Designing a minibinder against Protein MIX23

The chemical problem at this site on Protein MIX23, from Tetranychidae, is that its nonpolar side chains lie among charged ones. The surface is mostly helical, with phenylalanine, methionine and leucines scattered between lysines, an arginine, glutamines and a couple of acids. Covering nonpolar surface is generally favorable, but stripping water from the neighboring charges has a cost.

Target sequence: MSETNLLSCDDLLAFQDAMLKMRKVDDNIIYALNSTISIDAHKNDVSLLTRDCKDLWHQLNESYNNREKAIKHCISAVTEKMKQLKAEKDNTEVFKKLKKEQLRLRSFQKELSVEEVVKDRSKKVFYERCRNYYRPPIDTET

Starting binder, 75 residues: MNKKEIKQTLKEMQSDIEKLDSKVKNKDRFAQSDIDMILILIEHLDHIGLDDEDDIEELEYFKERYEELKGIHNQ

Predicted complex (target, then binder):
Amino acid sequence: MSETNLLSCDDLLAFQDAMLKMRKVDDNIIYALNSTISIDAHKNDVSLLTRDCKDLWHQLNESYNNREKAIKHCISAVTEKMKQLKAEKDNTEVFKKLKKEQLRLRSFQKELSVEEVVKDRSKKVFYERCRNYYRPPIDTET
Amino acid sequence: MNKKEIKQTLKEMQSDIEKLDSKVKNKDRFAQSDIDMILILIEHLDHIGLDDEDDIEELEYFKERYEELKGIHNQ
């Protein structure tokens, strides 16, 4: 199988390594926000900064959505595997497999919680740097 | 499953009940994961059948705590 198997749910260590690499994309986006918007604001016109802010917002959301999708896929896959194991006659081997899969599920859920933190931090940086040029939709209290 | 393995599984159940209690108190969206783990342990111990009176009593206590915490989570 090809590149969809690069994020195999069965190899947790490889999955976690892939997540770390994908999160470095966010670091580059945040670096661009802090350097491009902050340093050159008075040297560039508003139309250019608005374009740059829109581009960075879309990159930030795409990066987050790619990681979230991968993690949710694996949560669904592990959940389905556990459902299949629960339908088998219980014995020592089935019990050990269920425990292993449940621990893997916890790991994927932890990864998803990390993504929420990363997303919240990135949104705060984006707002601080781009609020004068582009204000994407955000959750409101109404 | 020998007596040592049963005692270890009961210790694991106690740990998972403590995690569930914390997650329910904090309204952690992943409390269901601990509910599922505790059920796995309960069903396995019921399957093998405990014969030690203290282990049976401890399992029944954990089942009661599990049902209580699951009930709070599902409110």

Every structure and outcome here is computed, and none rests on a binding measurement.

In the starting model, binder helix 1 pairs Glu12 and Asp16 with target Lys99 and Arg106, and the following loop reaches target Glu116 through Arg29. Binder helix 2 sets Asp34 against target Arg106 and lays Met37, Ile40, Leu41 and His44 over the area around target Phe95. Each trial edits the best design so far and is compared with it.

1. Leucine 41 to serine, in binder helix 2, sends computed binding sharply up. Both side chains rest against target Phe95, so the contact changes lie elsewhere: binder Met1 now reaches that ring, Glu5 forms a salt bridge with target Lys96, and His44 meets target Asn91. The smaller residue may let the helices settle more snugly. Ser41 is carried forward.

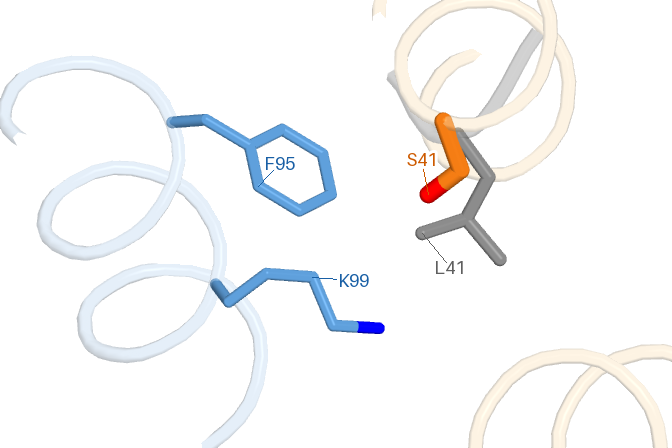
Leucine 41 to serine beside target Phe95 and Lys99, with the old side chain gray, the new one orange and target residues blue. These views use one predicted model apiece and draw its polar contacts as dashes; the text follows the consensus of the predictions, so the two can differ.

2. Arginine 29 to tyrosine, in the binder's loop, ranks worse. Arginine forms a salt bridge with target Glu116, whereas tyrosine finds no lasting partner. Losing that charge pair with nothing in return is the likely cost, and Arg29 stays.

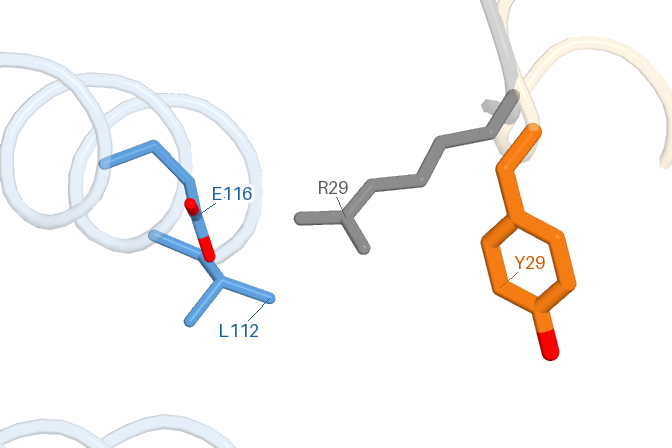
Arginine 29 to tyrosine, with target Leu112 and Glu116.

3. Glutamate 5 to tryptophan, arginine 29 to methionine and histidine 47 to glutamate together make the modelled interaction much weaker. In helix 1, Trp5 lies against target Thr92, Phe95 and Lys96 but gives up the salt bridge, and binder Met1 leaves Phe95. Met29 loses target Glu116, while Glu47 in helix 2 puts an acid near target Asp90. These electrostatic costs plausibly outweigh the new packing, though no single edit can be blamed. None is kept.

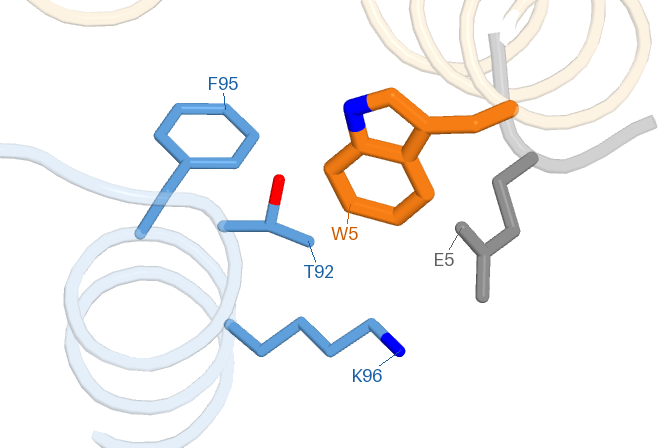
Glutamate 5 to tryptophan, with target Thr92, Phe95 and Lys96.

4. With glutamate 12 to aspartate, arginine 29 to glutamate and methionine 37 to phenylalanine, computed binding is about level. Asp12 bridges to target Lys99 as binder Asp16 loses that partner, and Glu29 makes no stable contact. Phe37 keeps methionine's contacts with target Leu98, Lys99 and Gln102 and adds Phe95, while binder His47 engages target Asp90. Such gains may offset the lost loop salt bridge. The best design so far is unchanged.

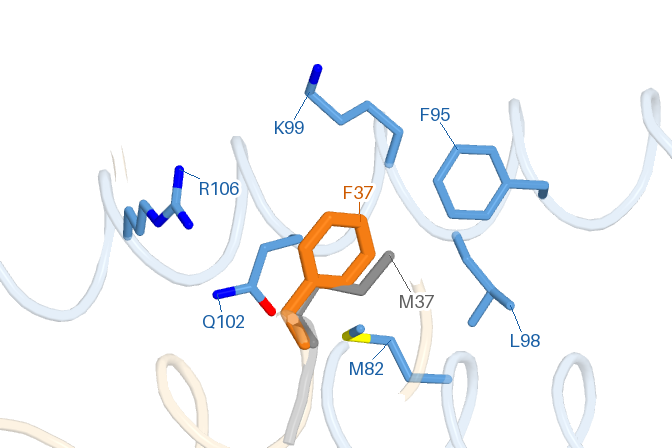
Methionine 37 to phenylalanine, among target residues including Phe95, Leu98, Lys99 and Gln102.

5. Combining glutamate 5 to glutamine, serine 33 to tryptophan and aspartate 34 to glutamine is predicted to destabilize the complex severely. The binder cannot be placed reliably, so only the old contacts offer clues. The edits neutralize the acids paired with target Lys96 and Arg106, and put a bulky ring where serine hydrogen-bonds to target Gln109. Any of these could matter, and all are dropped.

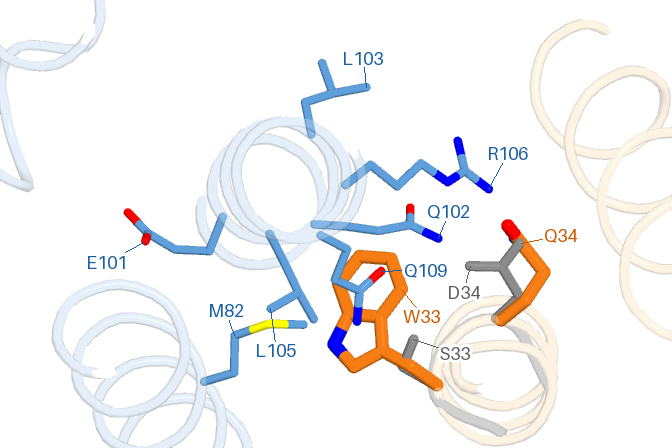
Serine 33 to tryptophan and aspartate 34 to glutamine, laid onto the earlier pose near target Gln102, Arg106 and Gln109.

6. Methionine 1 to arginine, glutamate 12 to lysine and phenylalanine 30 to methionine rank far worse as a set. The model settles on no dependable arrangement. In the best design so far, Met1 touches target Thr92 and Phe95, Glu12 grazes target Lys99, and Phe30 leans on target Gln109. Adding positive charge opposite a lysine-rich surface may hurt, as may losing the loop's ring. The set is discarded.

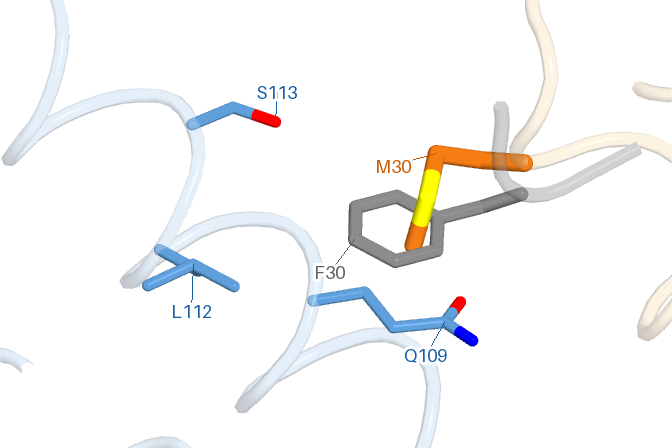
Phenylalanine 30 to methionine, overlaid on the earlier pose with target Gln109, Leu112 and Ser113.

7. Glutamate 12 to tryptophan, lysine 19 to serine and methionine 37 to phenylalanine make the modelled interaction stronger. Trp12 covers target Phe95 and Lys99, where glutamate hardly made contact. Ser19 removes a positive charge from beside target Arg106. Phe37 adds target Met82 and Phe95 to methionine's partners, and binder Arg29 gains target Leu112. Aromatic rings suit both nonpolar residues and the hydrocarbon stem of lysine, but the credit cannot be divided here. All three edits are carried forward.

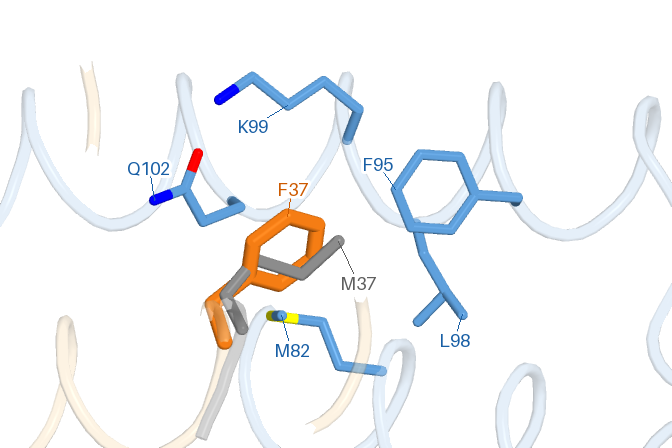
Methionine 37 to phenylalanine, with target Met82, Phe95, Leu98, Lys99 and Gln102.

8. Lysine 23 to threonine, in binder helix 1, takes computed binding steeply down. Lys23 sits near target Arg106, so replacing it with a neutral residue that stays clear of the target might look helpful. However, binder Arg29 loses target Leu112 and Glu116, and Phe30 loses target Gln109. The lysine may help position the loop, although its own target contact does not explain the result. Lys23 stays.

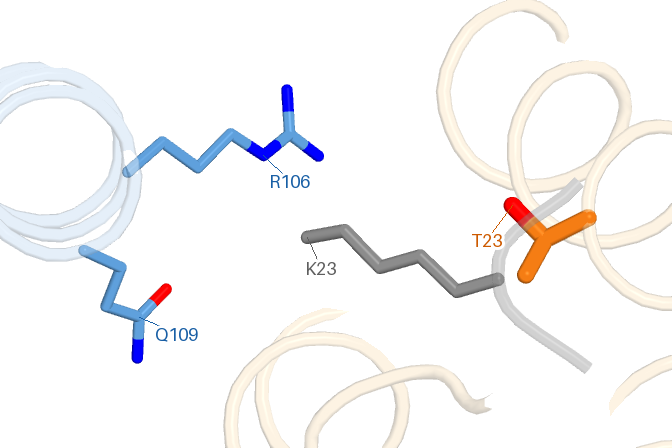
Lysine 23 to threonine, with target Arg106 and Gln109.

9. A variant with serine 19 to arginine, arginine 29 to lysine and phenylalanine 37 to tyrosine ranks far worse. Its position on the target is uncertain. Arg19 would return positive charge near target Arg106, Lys29 would alter the reach toward target Glu116, and Tyr37 would bring a hydroxyl into a largely nonpolar patch. These are possible causes only, and none of the edits is retained.

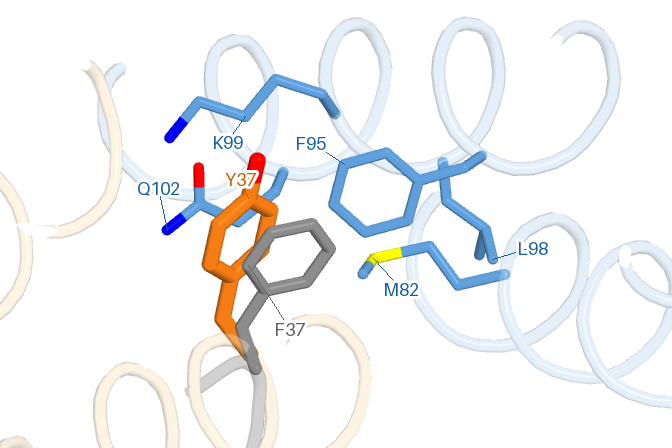
Phenylalanine 37 to tyrosine, placed on the earlier pose near target Met82, Phe95 and Leu98.

10. Tryptophan 12 to aspartate leaves computed binding essentially unchanged. Asp12 still touches target Lys99 but not Phe95. Elsewhere, binder Asp34 gains a hydrogen bond to target Gln102, while binder Glu5 and Phe37 lose some packing. The large ring therefore seems dispensable, which cautions against crediting it for trial 7. Trp12 remains in the best design so far.

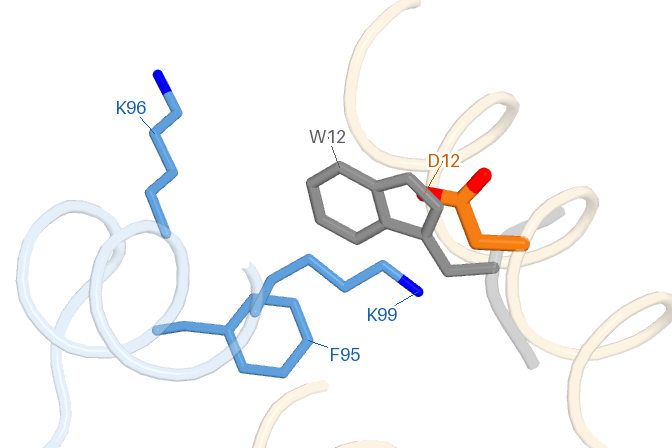
Tryptophan 12 to aspartate, with target Phe95, Lys96 and Lys99.

11. Aspartate 16 to arginine is predicted to destabilize the complex greatly. From helix 1, the aspartate bridges to both target Lys99 and Arg106. With arginine, the binder adopts a different pose, in which the new residue pairs with target Glu62. Reversing the charge between two basic residues probably makes the original arrangement unfavorable, and the new salt bridge does not make up for it. Asp16 is kept.

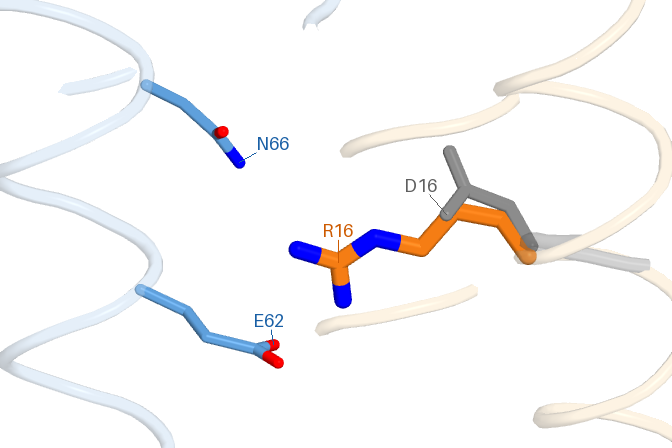
Aspartate 16 to arginine, with the old binder laid onto the new pose near target Glu62 and Asn66.

12. Aspartate 34 to glutamate, in helix 2, ranks about the same. Either acid forms a salt bridge with target Arg106, suggesting that the flexible arginine can accommodate a partner one methylene longer. The design keeps Asp34.

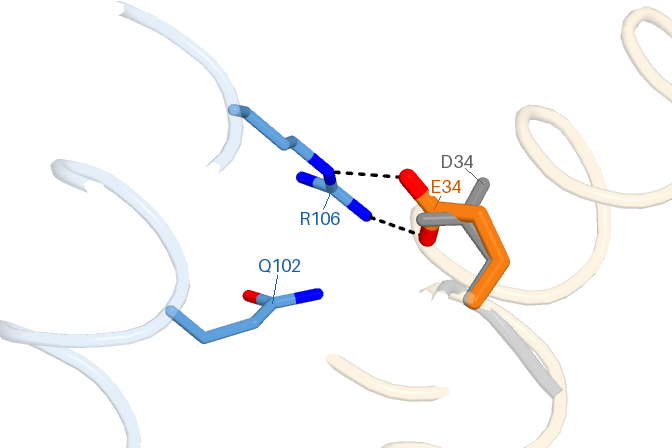
Aspartate 34 to glutamate, with target Gln102 and Arg106.

13. After tryptophan 12 to tyrosine, the modelled interaction holds steady. The smaller ring stays against target Lys99 but no longer reaches Phe95, and binder Glu5 slips off target Thr92. As with aspartate, contact between this position and target Phe95 appears optional. The edit is not adopted.

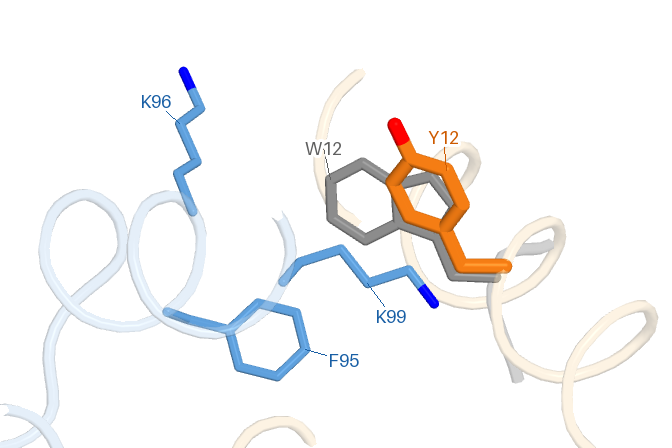
Tryptophan 12 to tyrosine, with target Phe95, Lys96 and Lys99.

14. Histidine 47 to aspartate makes little difference to computed binding. Histidine rests on target Asp90 and hydrogen-bonds to its backbone. The replacement puts a like charge there instead, and binder His44 loses target Asn91. Water may screen the repulsion at this edge of the interface. His47 stays.

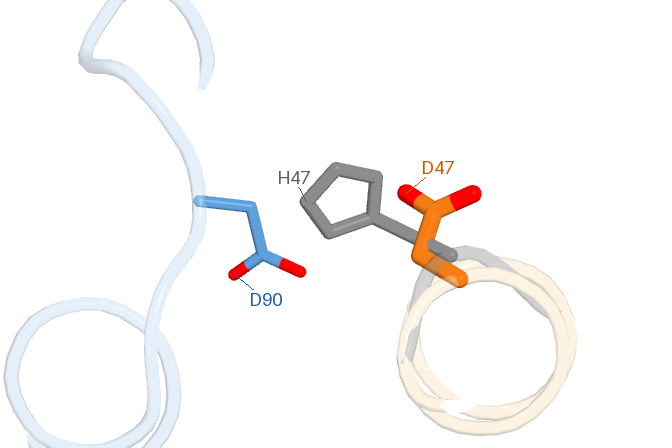
Histidine 47 to aspartate, beside target Asp90.

15. With aspartate 16 to tyrosine, aspartate 34 to tryptophan and isoleucine 40 to valine, the modelled interaction gets far weaker. No trustworthy pose emerges. Both acids serving target Arg106 give way to large neutral rings, and the residue touching target Lys86 and Phe95 is shortened. Lost charge pairing would agree with trial 11, but this combination does not isolate it. All three are set aside.

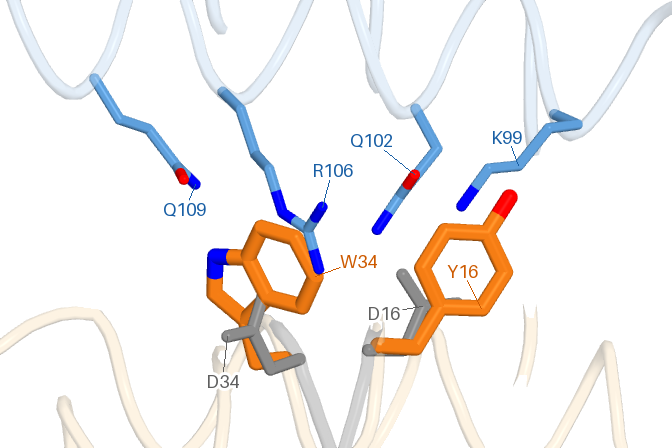
Aspartate 16 to tyrosine and aspartate 34 to tryptophan, overlaid on the earlier pose with target Lys99, Gln102, Arg106 and Gln109.

16. Histidine 47 to arginine ranks on a par with the best design so far. Arginine keeps contact with target Asp90 and trades the backbone hydrogen bond for a salt bridge, while binder His44 again loses target Asn91. Since opposite charges fare alike here, this position probably contributes little. Histidine is retained.

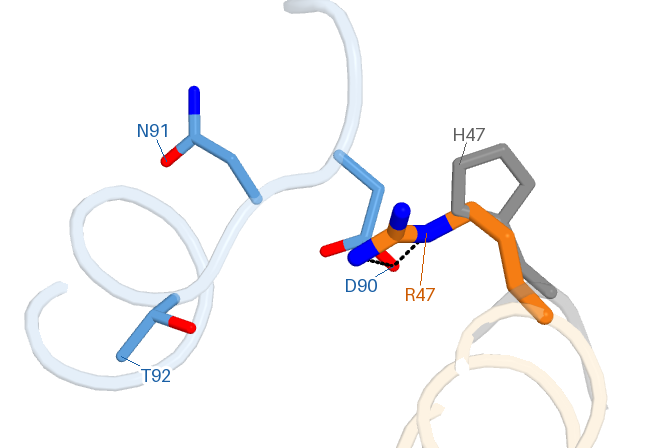
Histidine 47 to arginine, with target Asp90, Asn91 and Thr92.

17. Glutamate 5 to aspartate is predicted to leave the complex about as stable as before. The shorter acid loses its packing against target Lys96 but keeps the salt bridge to it, along with the contact with target Thr92. Length seems unimportant while the pairing survives. Glu5 stays.

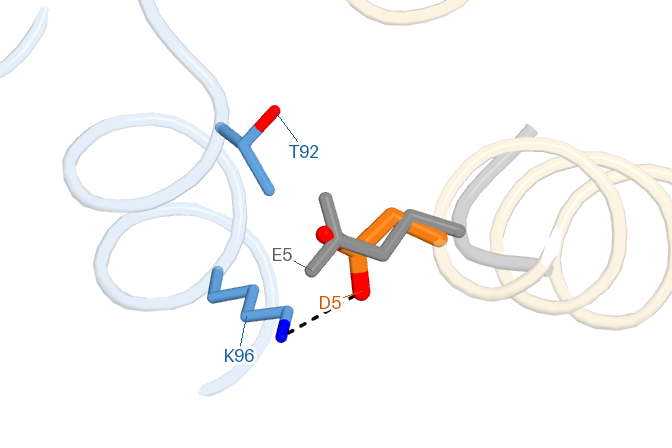
Glutamate 5 to aspartate, with target Thr92 and Lys96.

18. Aspartate 34 to histidine, phenylalanine 37 to histidine and histidine 44 to lysine, all in helix 2, drive computed binding far down. The new contacts cannot be read with confidence. The edits remove an acid from target Arg106, make the ring facing target Met82 and Leu98 more polar, and replace a residue fitted against target Asp90, Asn91 and Phe95. The damage may be spread along the helix, and nothing is carried forward.

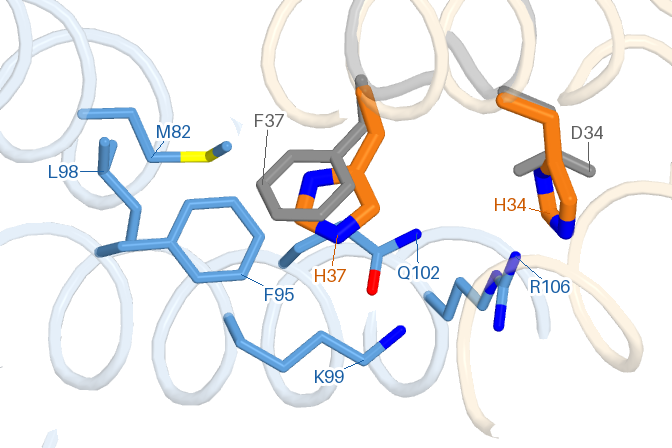
Phenylalanine 37 to histidine and aspartate 34 to histidine, laid onto the earlier pose near target Met82, Phe95, Leu98 and Arg106.

The best design overall comes from trial 7 and ranks far better than the start. It carries glutamate 12 to tryptophan, lysine 19 to serine, methionine 37 to phenylalanine and leucine 41 to serine, and its interface is predicted with confidence.

Final sequence: MNKKEIKQTLKWMQSDIESLDSKVKNKDRFAQSDIDFILISIEHLDHIGLDDEDDIEELEYFKERYEELKGIHNQ

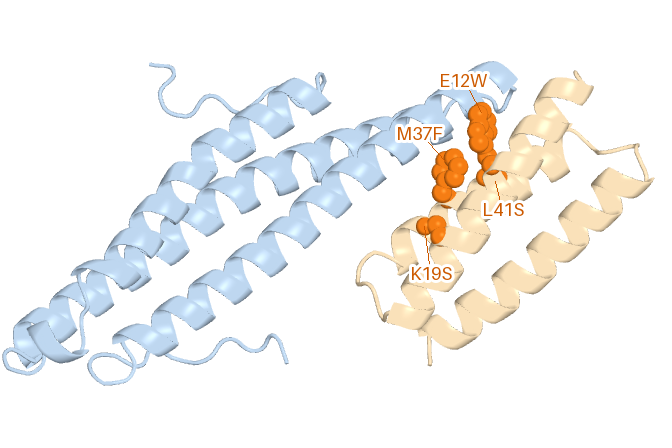
The whole final complex, with the target pale blue, the binder pale orange and side chains that differ from the start as orange spheres.

The predictions favor a binder that meets this target's basic residues with acids: Asp16 between target Lys99 and Arg106, and either aspartate or glutamate at binder positions 5 and 34, facing target Lys96 and Arg106. Around target Phe95, they favor small serine over leucine at binder position 41, alongside binder Phe37, Ile40 and His44. The support for binder Phe37 and Ser19 comes only from combined edits. Toward the loop, the preferred binder keeps Arg29 for target Glu116, Phe30 and Ser33 for target Gln109, and Lys23 despite its like-charged neighbor.

Binder positions 12 and 47 tolerate quite different side chains. The clearest things to avoid, according to the predictions, are arginine at binder position 16, threonine at 23 and tyrosine at 29, as well as combinations that remove several salt bridges at once.